The target is the sporulation initiation factor Spo0A C-terminal domain-containing protein from Fournierella sp., or possibly one domain of it: MNEQTYEQQLDRMLAELSVSKRLFGYPMLRRAVLLVAERPALIGAVTKELYPLVAAEFGMVPHQVEGAIRRALVSAWEKGDKMVQKVYFDHTISEKRGRPTNSEFIADLAERLRSGRVF

The starting design is a 92-residue minibinder: EDLRELIEELLQEARALLYANRPYFSRRMFRFIKENIKDLAEYFKRNAEKGHDDLDEDDISDDEIIEELQYIIEFMMEFRRAREEREERERQ

The two are predicted to dock like this:
């Protein structure tokens, strides 16, 4: 129903945030966001449910999913446009912390998909 | 020049490790890793043909190719270690 539409919007948002499609963790991040967009409660059970679900789809272990996603987000945050990052995450992060956590990043993008607000 | 020689060595190492450790990977994971290595080899080839000034938003630099290949190699080693540790615990 909305999965294909969510996929197109998500790919656009990830491109705006400079998350490279060529990184090993990109498809895992993409899948994690889509799962939370469909099942928001997963954001409250990231380690116990979300990462295991993604890991099963890729034939991996959950901590490797977490690490691959984190690596992709670190790369994007380092390379990305600071103004775009501020638009997406200004209310979520402080200047001292900088980059959002995996959970904060996934939650924000999933909520934007559900609300239809894509910058 | 030295970066390009390193990339060639890392590609060879990643391929060798993938196939040497095939029994530890599911069919899906094996194919996924293989495709990632292939894509990096294609980017390496394109970088040599384009020159670095012509890279677009979706391209990655030679330095980034090195980092990605090193990560994939470490990922395969960690996956194998994690599986071996789990199997040892099950026997104890």
């Amino acid at each position: 129903m909305n999965e294909q539409t969510y996929e197109q919007q998500l790919d656009r948002m990830l491109a705006e945030l400079s998350v490279s499609k060529r990184l090993f963790g990109y498809p895992m991040l993409r899948r994690a966001v889509l799962l939370v967009a469909e099942r928001p409660a997963l954001i409250g059970a990231v380690t116990k449910e979300l990462y295991p679900l993604v890991a099963a789809e890729f034939g991996m272990v959950p901590h490797q999913v977490e690490g691959a996603i984190r690596r992709a987000l670190v790369s994007a945050w380092e390379k990305g446009d600071k103004m775009v990052q501020k638009v997406y995450f200004d209310h979520t992060i402080s200047e001292k912390r900088g980059r959002p956590t995996n959970s904060e990043f996934i939650a924000d993008l999933a909520e934007r998909l559900r609300s239809g607000r894509v910058f | 020049e030295d970066l390009r020689e390193l990339i060639e060595e890392l590609l060879q190492e990643a391929r060798a490790l993938l196939y040497a450790n095939r029994p530890y990977f599911s069919r899906r994971m094996f194919r996924f890793i293989k495709e990632n290595i292939k894509d990096l080899a294609e980017y390496f080839k394109r970088n040599a043909e384009k020159g670095h000034d012509d890279l677009d938003e979706d391209d990655i630099s030679d330095d980034e190719i090195i980092e990605e290949l090193q990560y994939i190699i470490e990922f395969m080693m960690e996956f194998r270690r994690a599986r071996e540790e789990r199997e040892e615990r099950e026997r104890q």

The site includes a target loop running from S18 to F24, which offers the positive charges of K21 and R22 next to the nonpolar side chains of L23 and F24. The target's P27, M28, F58 and M60 add more nonpolar surface, and a helical stretch presents Q64, A68, R71, S75 and K79. The binder faces this site with its second and third helices and the acid-rich loop between them. Every structure here is a prediction, and every change in binding is a computer's assessment of a modelled interface, with nothing measured. Each variant is built on and compared with the template, the best design up to that point.

D59Y is predicted to boost binding. The aspartate in the binder's loop has no stable partner, whereas the tyrosine hydrogen-bonds through its backbone to the target's K79. Nearby, binder D56 gains a salt bridge to target R22, and binder D58 a backbone hydrogen bond to target S20. Since the ring makes no contact of its own, the benefit may come from a better-seated loop with less crowded negative charge. This variant becomes the template.

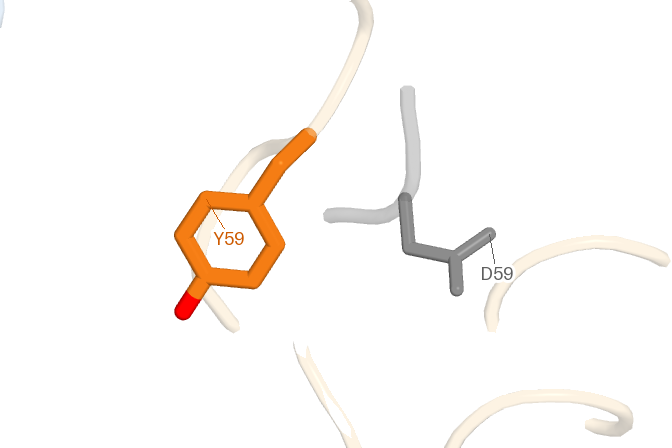
D59Y, with the old side chain in gray and the new one in orange; target residues are blue in the close-ups, though none is near enough to appear here. Only one of the repeated predictions is pictured each time, with dashes for its possible hydrogen bonds; the text follows the consensus of the predictions, so the two can differ.

E68P is predicted to diminish binding sharply, and the complex can no longer be modelled reliably. The glutamate lies against the target's L23, hydrogen-bonds to the backbone of F24 and forms a salt bridge with R71. Proline can supply neither polar interaction and probably distorts the binder's third helix as well. The template keeps E68.

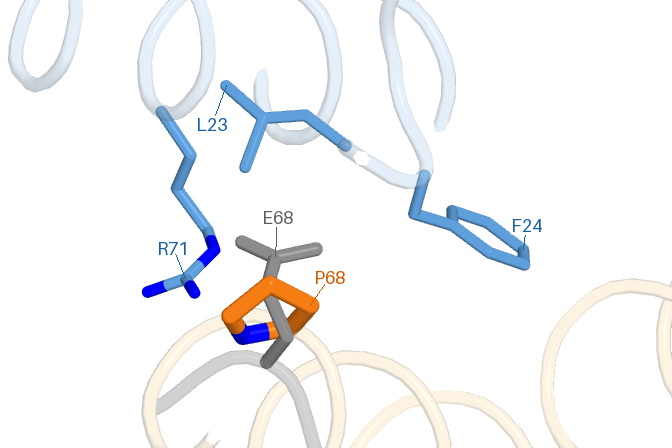
E68P laid onto the template's pose, beside target L23, F24 and R71.

With D58E+I60Q, predicted binding diminishes. Binder D58 is hydrogen-bonded along the target's S20, K21 and R22, but the longer glutamate only grazes R22. Q60 adds a hydrogen bond to that arginine, while the salt bridge from binder D56 disappears. The new bond seemingly cannot repay the loosened fit between the loops, and the pair is dropped.

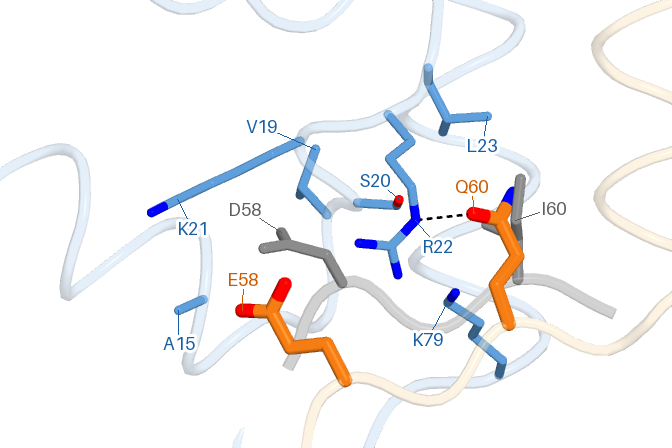
D58E+I60Q near target S20, K21, R22 and L23.

E57P+Y71F gives a predicted boost. In the binder's loop, proline rests against the target's A15, which the glutamate hardly reached. In the third helix, phenylalanine keeps the tyrosine's contacts with target F24, A68 and R71 and adds G67. A stiffer loop or a less polar ring could each help, and their effects cannot be separated. Both enter the template.

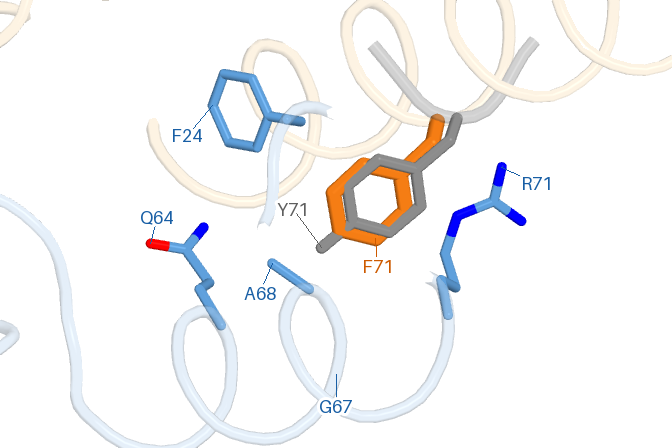
Y71F among target F24, Q64, G67, A68 and R71.

I33L+I60L is predicted to boost binding further. L33, in the second helix, brushes the target's F24, where isoleucine had no lasting contact. L60 stays against target L23 and also reaches S20. Both substitutions keep the size and hydrophobicity of the side chain while moving its branch point, so the gain may reflect a better match of shape, although binder F32 and I72 give up some contact. Both leucines are carried forward.

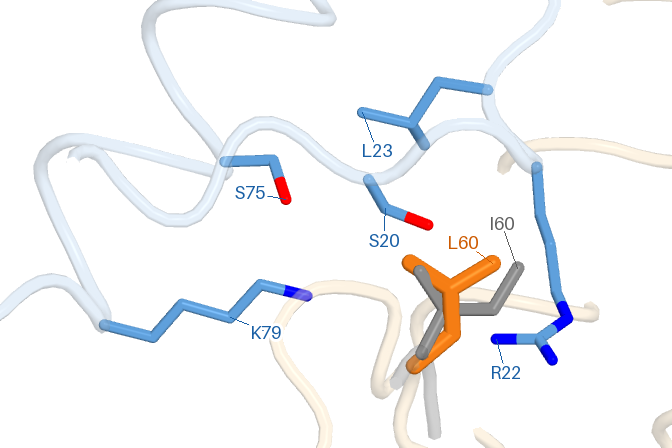
I60L with target S20, R22, L23, S75 and K79.

Predicted binding holds steady with L40M+Y43F. Both positions are in the second helix, facing the target's R22. Methionine skims the arginine just as leucine does, and phenylalanine lies against it just as tyrosine does. With so little altered, the template stays as it is.

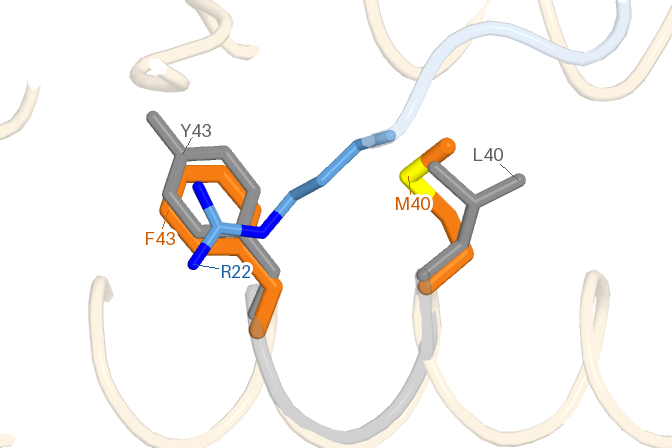
L40M+Y43F beside target R22.

L33F+E64R diminishes predicted binding. The larger F33 reaches the target's F24 and M60, and R64 meets L23 while hydrogen-bonding to S75 and the backbone of R71. However, the glutamate's salt bridge with target K79 is gone, and a positive charge now sits close to target R71. The charge reversal plausibly outweighs the added packing, though F33 may share the responsibility. Neither is kept.

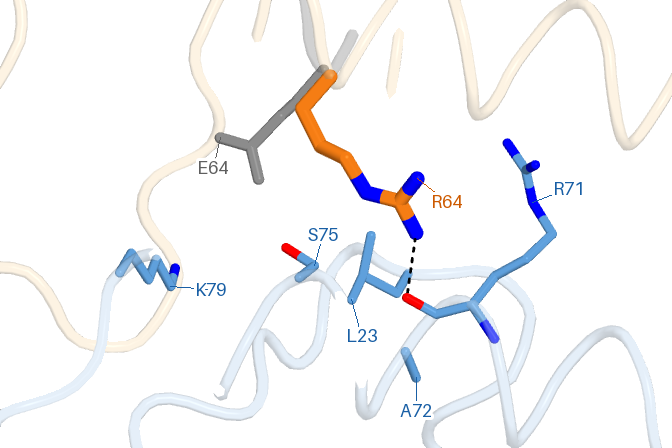
E64R near target L23, R71, S75 and K79.

F75V is predicted to boost binding. Valine at this third-helix position still touches the target's M60 and Q64 but no longer reaches F24. Meanwhile the binder's R28, M29 and F32 gain contact with the target's E57, G59 and F58, respectively. This suggests that removing a bulky ring lets the neighboring helix settle more closely, so a smaller side chain can improve the overall fit. V75 joins the template.

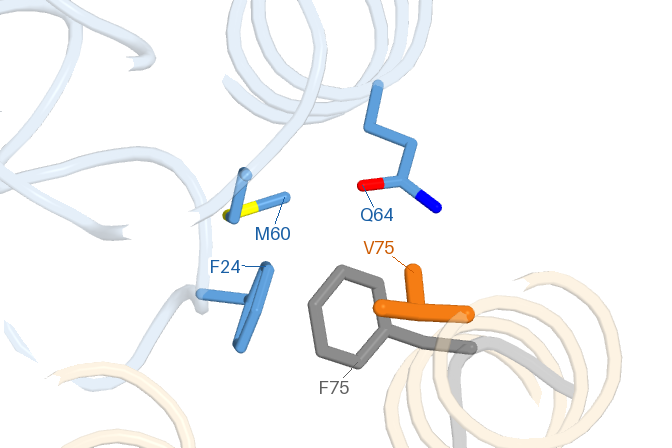
F75V with target F24, M60 and Q64.

For P57H+E68W, predicted binding diminishes steeply. Histidine, like the proline in this template, only skirts the target's loop. Tryptophan spreads across target L23, F24, A68, R71 and A72, but gives up the salt bridge to R71 and the hydrogen bond to the F24 backbone. Binder D56 also loses its salt bridge. As with E68P, losing the glutamate's polar interactions is a likely cause, and broad contact appears to be a poor replacement. The variant is discarded.

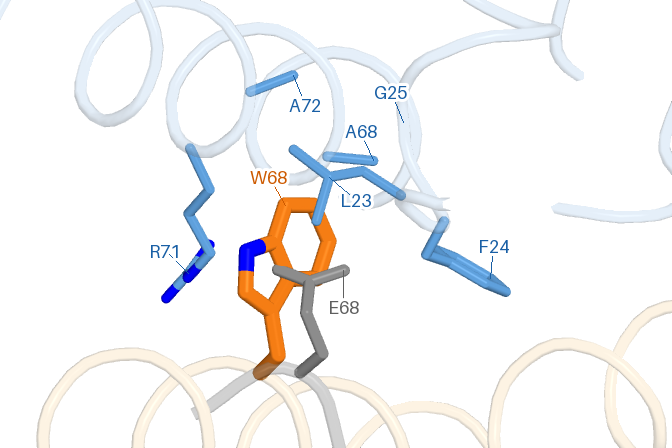
E68W against target L23, F24, A68, R71 and A72.

Y43E+F79I is predicted to diminish binding. E43 stays against the target's R22 and adds a salt bridge. I79, in the third helix, keeps only the faint touch on target Q64, whereas phenylalanine also brushed G59 and M60, and binder V75 comes away from M60. An exposed salt bridge may be worth less than an aromatic ring at either position, but the contacts do not settle the cause. The template is unchanged.

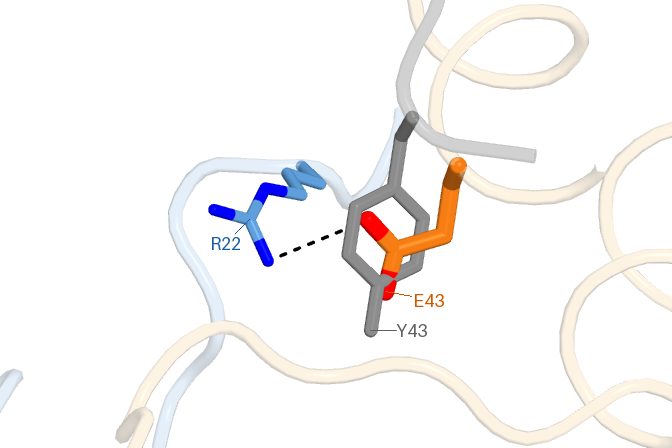
Y43E beside target R22.

F32A+L33P+E64N+E68H brings a large predicted drop in binding and yields no trustworthy model of the complex. Alanine removes the ring that covers the target's F24, P27, M28 and F58, and proline replaces a helical leucine resting on F24. The other substitutions remove the acids paired with target K79 and R71. Any of these could be damaging, and none is adopted.

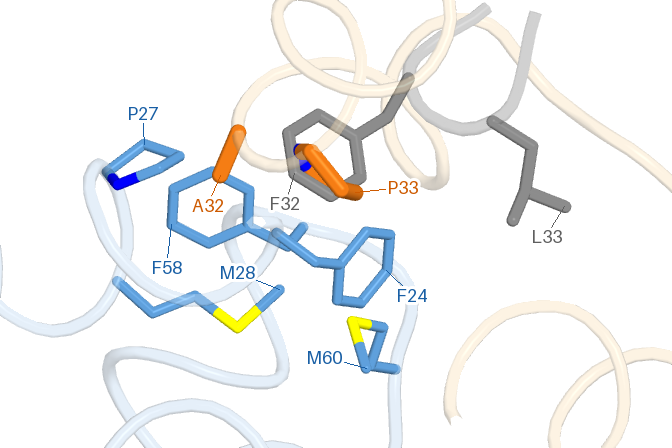
F32A+L33P laid onto the template's pose, near target F24, P27, M28, F58 and M60.

Y43H leaves predicted binding about the same. The smaller histidine ring lies against the target's R22 as the tyrosine does, apparently serving equally well. Binder E64 loses its hydrogen bond to target S75 without evident cost. Y43 stays.

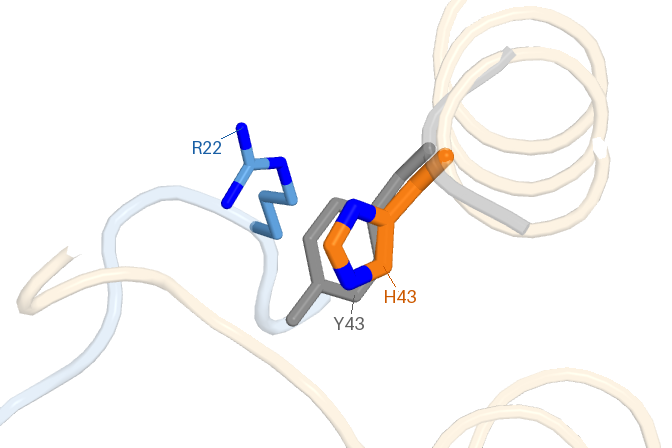
Y43H next to target R22.

Y43F on its own also makes no real difference to predicted binding. The ring keeps its contact with the target's R22, which implies that the tyrosine hydroxyl contributes little. The template again retains Y43.

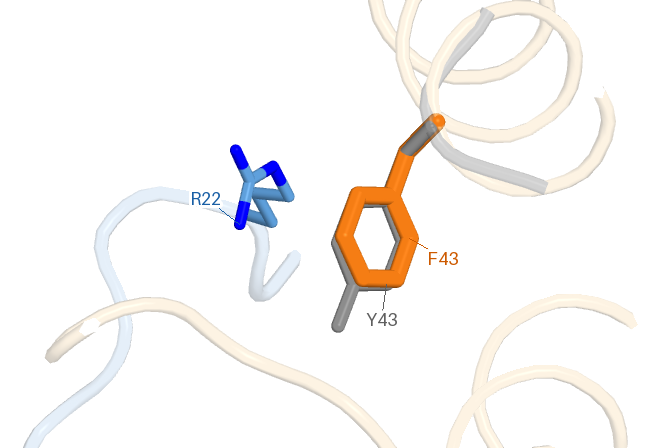
Y43F next to target R22.

R28F+E64Y is predicted to diminish binding. In the second helix, R28 hydrogen-bonds to the backbone of the target's A56 and E57, whereas phenylalanine keeps only the contact with F58. Y64 fits against target L23, R71 and S75 but cannot form the salt bridge with K79. Binder D39 and E42 now pair with target R22 as D56 lets go. Trading polar anchors for rings seems unfavorable here, and the pair is set aside.

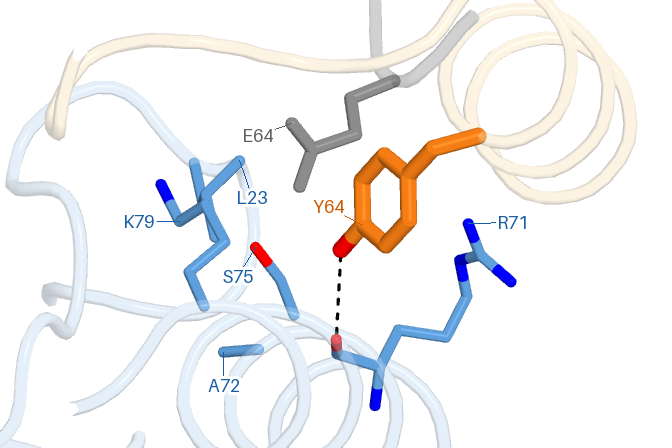
E64Y near target L23, R71, S75 and K79.

D58N+E64D has little effect on predicted binding. Asparagine is nearly the same shape as aspartate and preserves the hydrogen bonds to the target's S20, K21 and R22. The shorter D64 loses the hydrogen bond to target S75 but retains the salt bridge with K79. Shape may therefore matter most at binder position 58, and charge at 64. The template is kept.

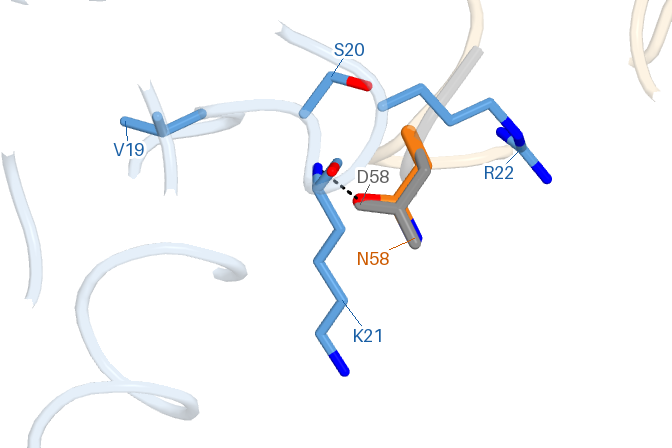
D58N along target V19, S20, K21 and R22.

Y59E+L60F is predicted to diminish binding greatly. E59 retains the backbone hydrogen bond to the target's K79, so that bond alone cannot secure a good outcome. F60 touches target R22 and L23 but loses leucine's contact with S20. Binder D56 loses its salt bridge and D58 its bond to S20, the same interactions that arrived with D59Y. The restored charge, the bulkier ring or both may unseat the loop, and neither is carried forward.

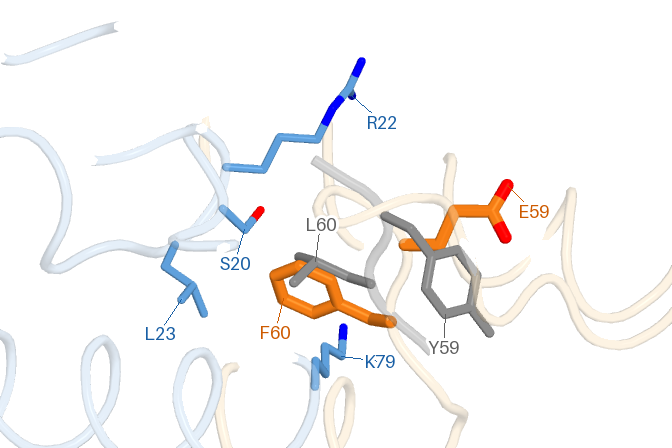
Y59E+L60F with target S20, R22, L23 and K79.

With R28F+D58E+Y59W+F79G, predicted binding again diminishes markedly. F28 forfeits the arginine's hydrogen bonds, and E58 holds only the target's S20, leaving K21 and R22. W59 keeps the backbone bond to target K79, while G79 loses phenylalanine's light contacts and may weaken the binder's third helix. Position 58 behaves much as it did in the earlier glutamate variant, but the loss cannot be assigned to one substitution. The template stands.

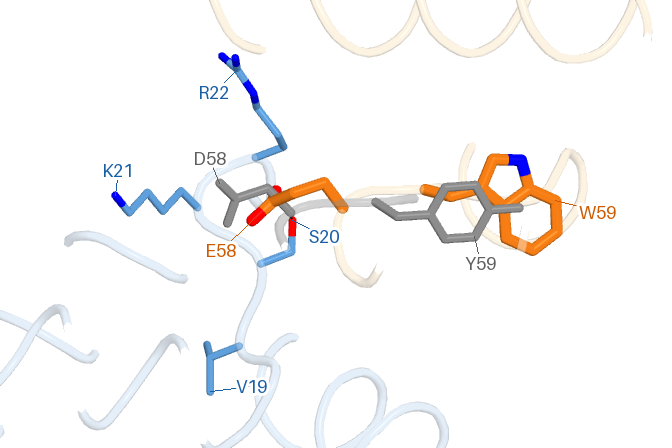
D58E+Y59W along target V19, S20, K21 and R22.

A82I is essentially neutral for predicted binding. Neither side chain at this third-helix position makes sustained contact with the target, so the extra hydrophobic bulk presumably has nothing to act on. A82 stays.

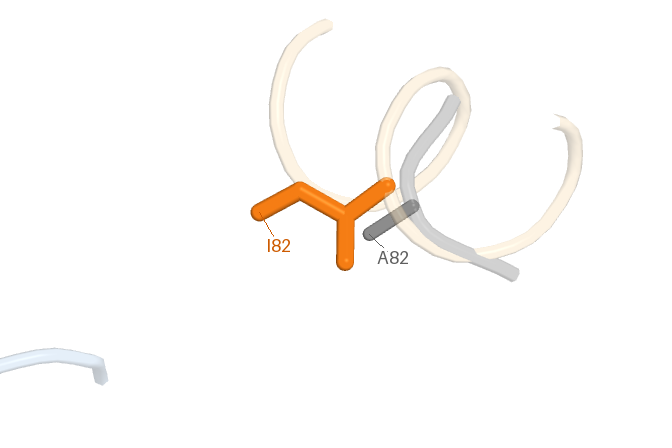
A82I, with no target residue near enough to be drawn.

M29L+N36T+D58N+E67G is predicted to boost binding. L29 still lies against the target's G59 and M60, and T36 against F24. N58 keeps the hydrogen bonds along the target's loop, and G67 keeps the backbone bond to target R71. Binder V75 loses touch with target M60. These contacts do not explain the gain, and no single substitution can be credited. All four enter the template.

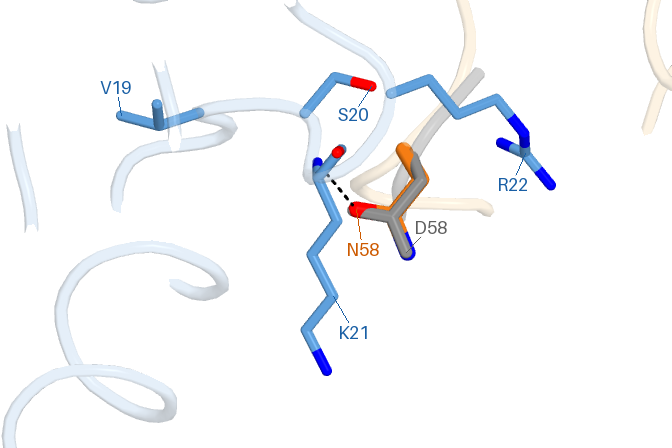
D58N beside target V19, S20, K21 and R22.

That template is the best design overall, with a confidently modelled interface and far better predicted binding than the starting design. It carries M29L+I33L+N36T+E57P+D58N+D59Y+I60L+E67G+Y71F+F75V.

Final sequence: EDLRELIEELLQEARALLYANRPYFSRRLFRFLKETIKDLAEYFKRNAEKGHDDLDPNYLSDDEIIGELQFIIEVMMEFRRAREEREERERQ

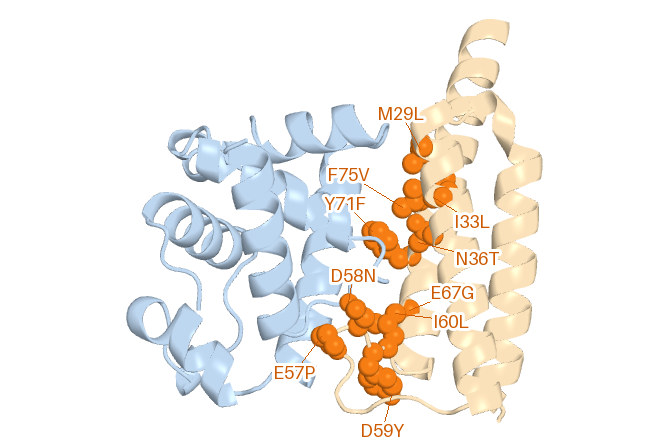
The whole final complex, with the target in pale blue, the binder in pale orange and the side chains that differ from the start as orange spheres.

For this target, the predictions favor a largely nonpolar cover over its F24, supplied by binder F32, L33, T36, F71 and I72. F32 extends that cover to target P27, M28 and F58, and binder L29 meets G59 and M60. More bulk is not always useful: binder position 75, facing target Q64, does better with valine than with phenylalanine.

The predictions also favor acids opposite the target's positive charges, with binder E68 at R71, glutamate or aspartate at position 64 for K79, and D56 at R22. E68 additionally bonds to the target's F24 backbone, and every variant that replaces it fares much worse. In the binder's loop, the preferred pattern is a short aspartate or asparagine at 58 following target S20 to R22, tyrosine rather than an acid at 59, and leucine at 60 against target L23. Position 43 accepts tyrosine, phenylalanine or histidine against target R22.

The changes to avoid, by these predictions, are proline in the interface helices, lengthening position 58 to glutamate, and exchanging the acids at 64 and 68 for bulky or positive side chains, even when the replacements touch more of the target.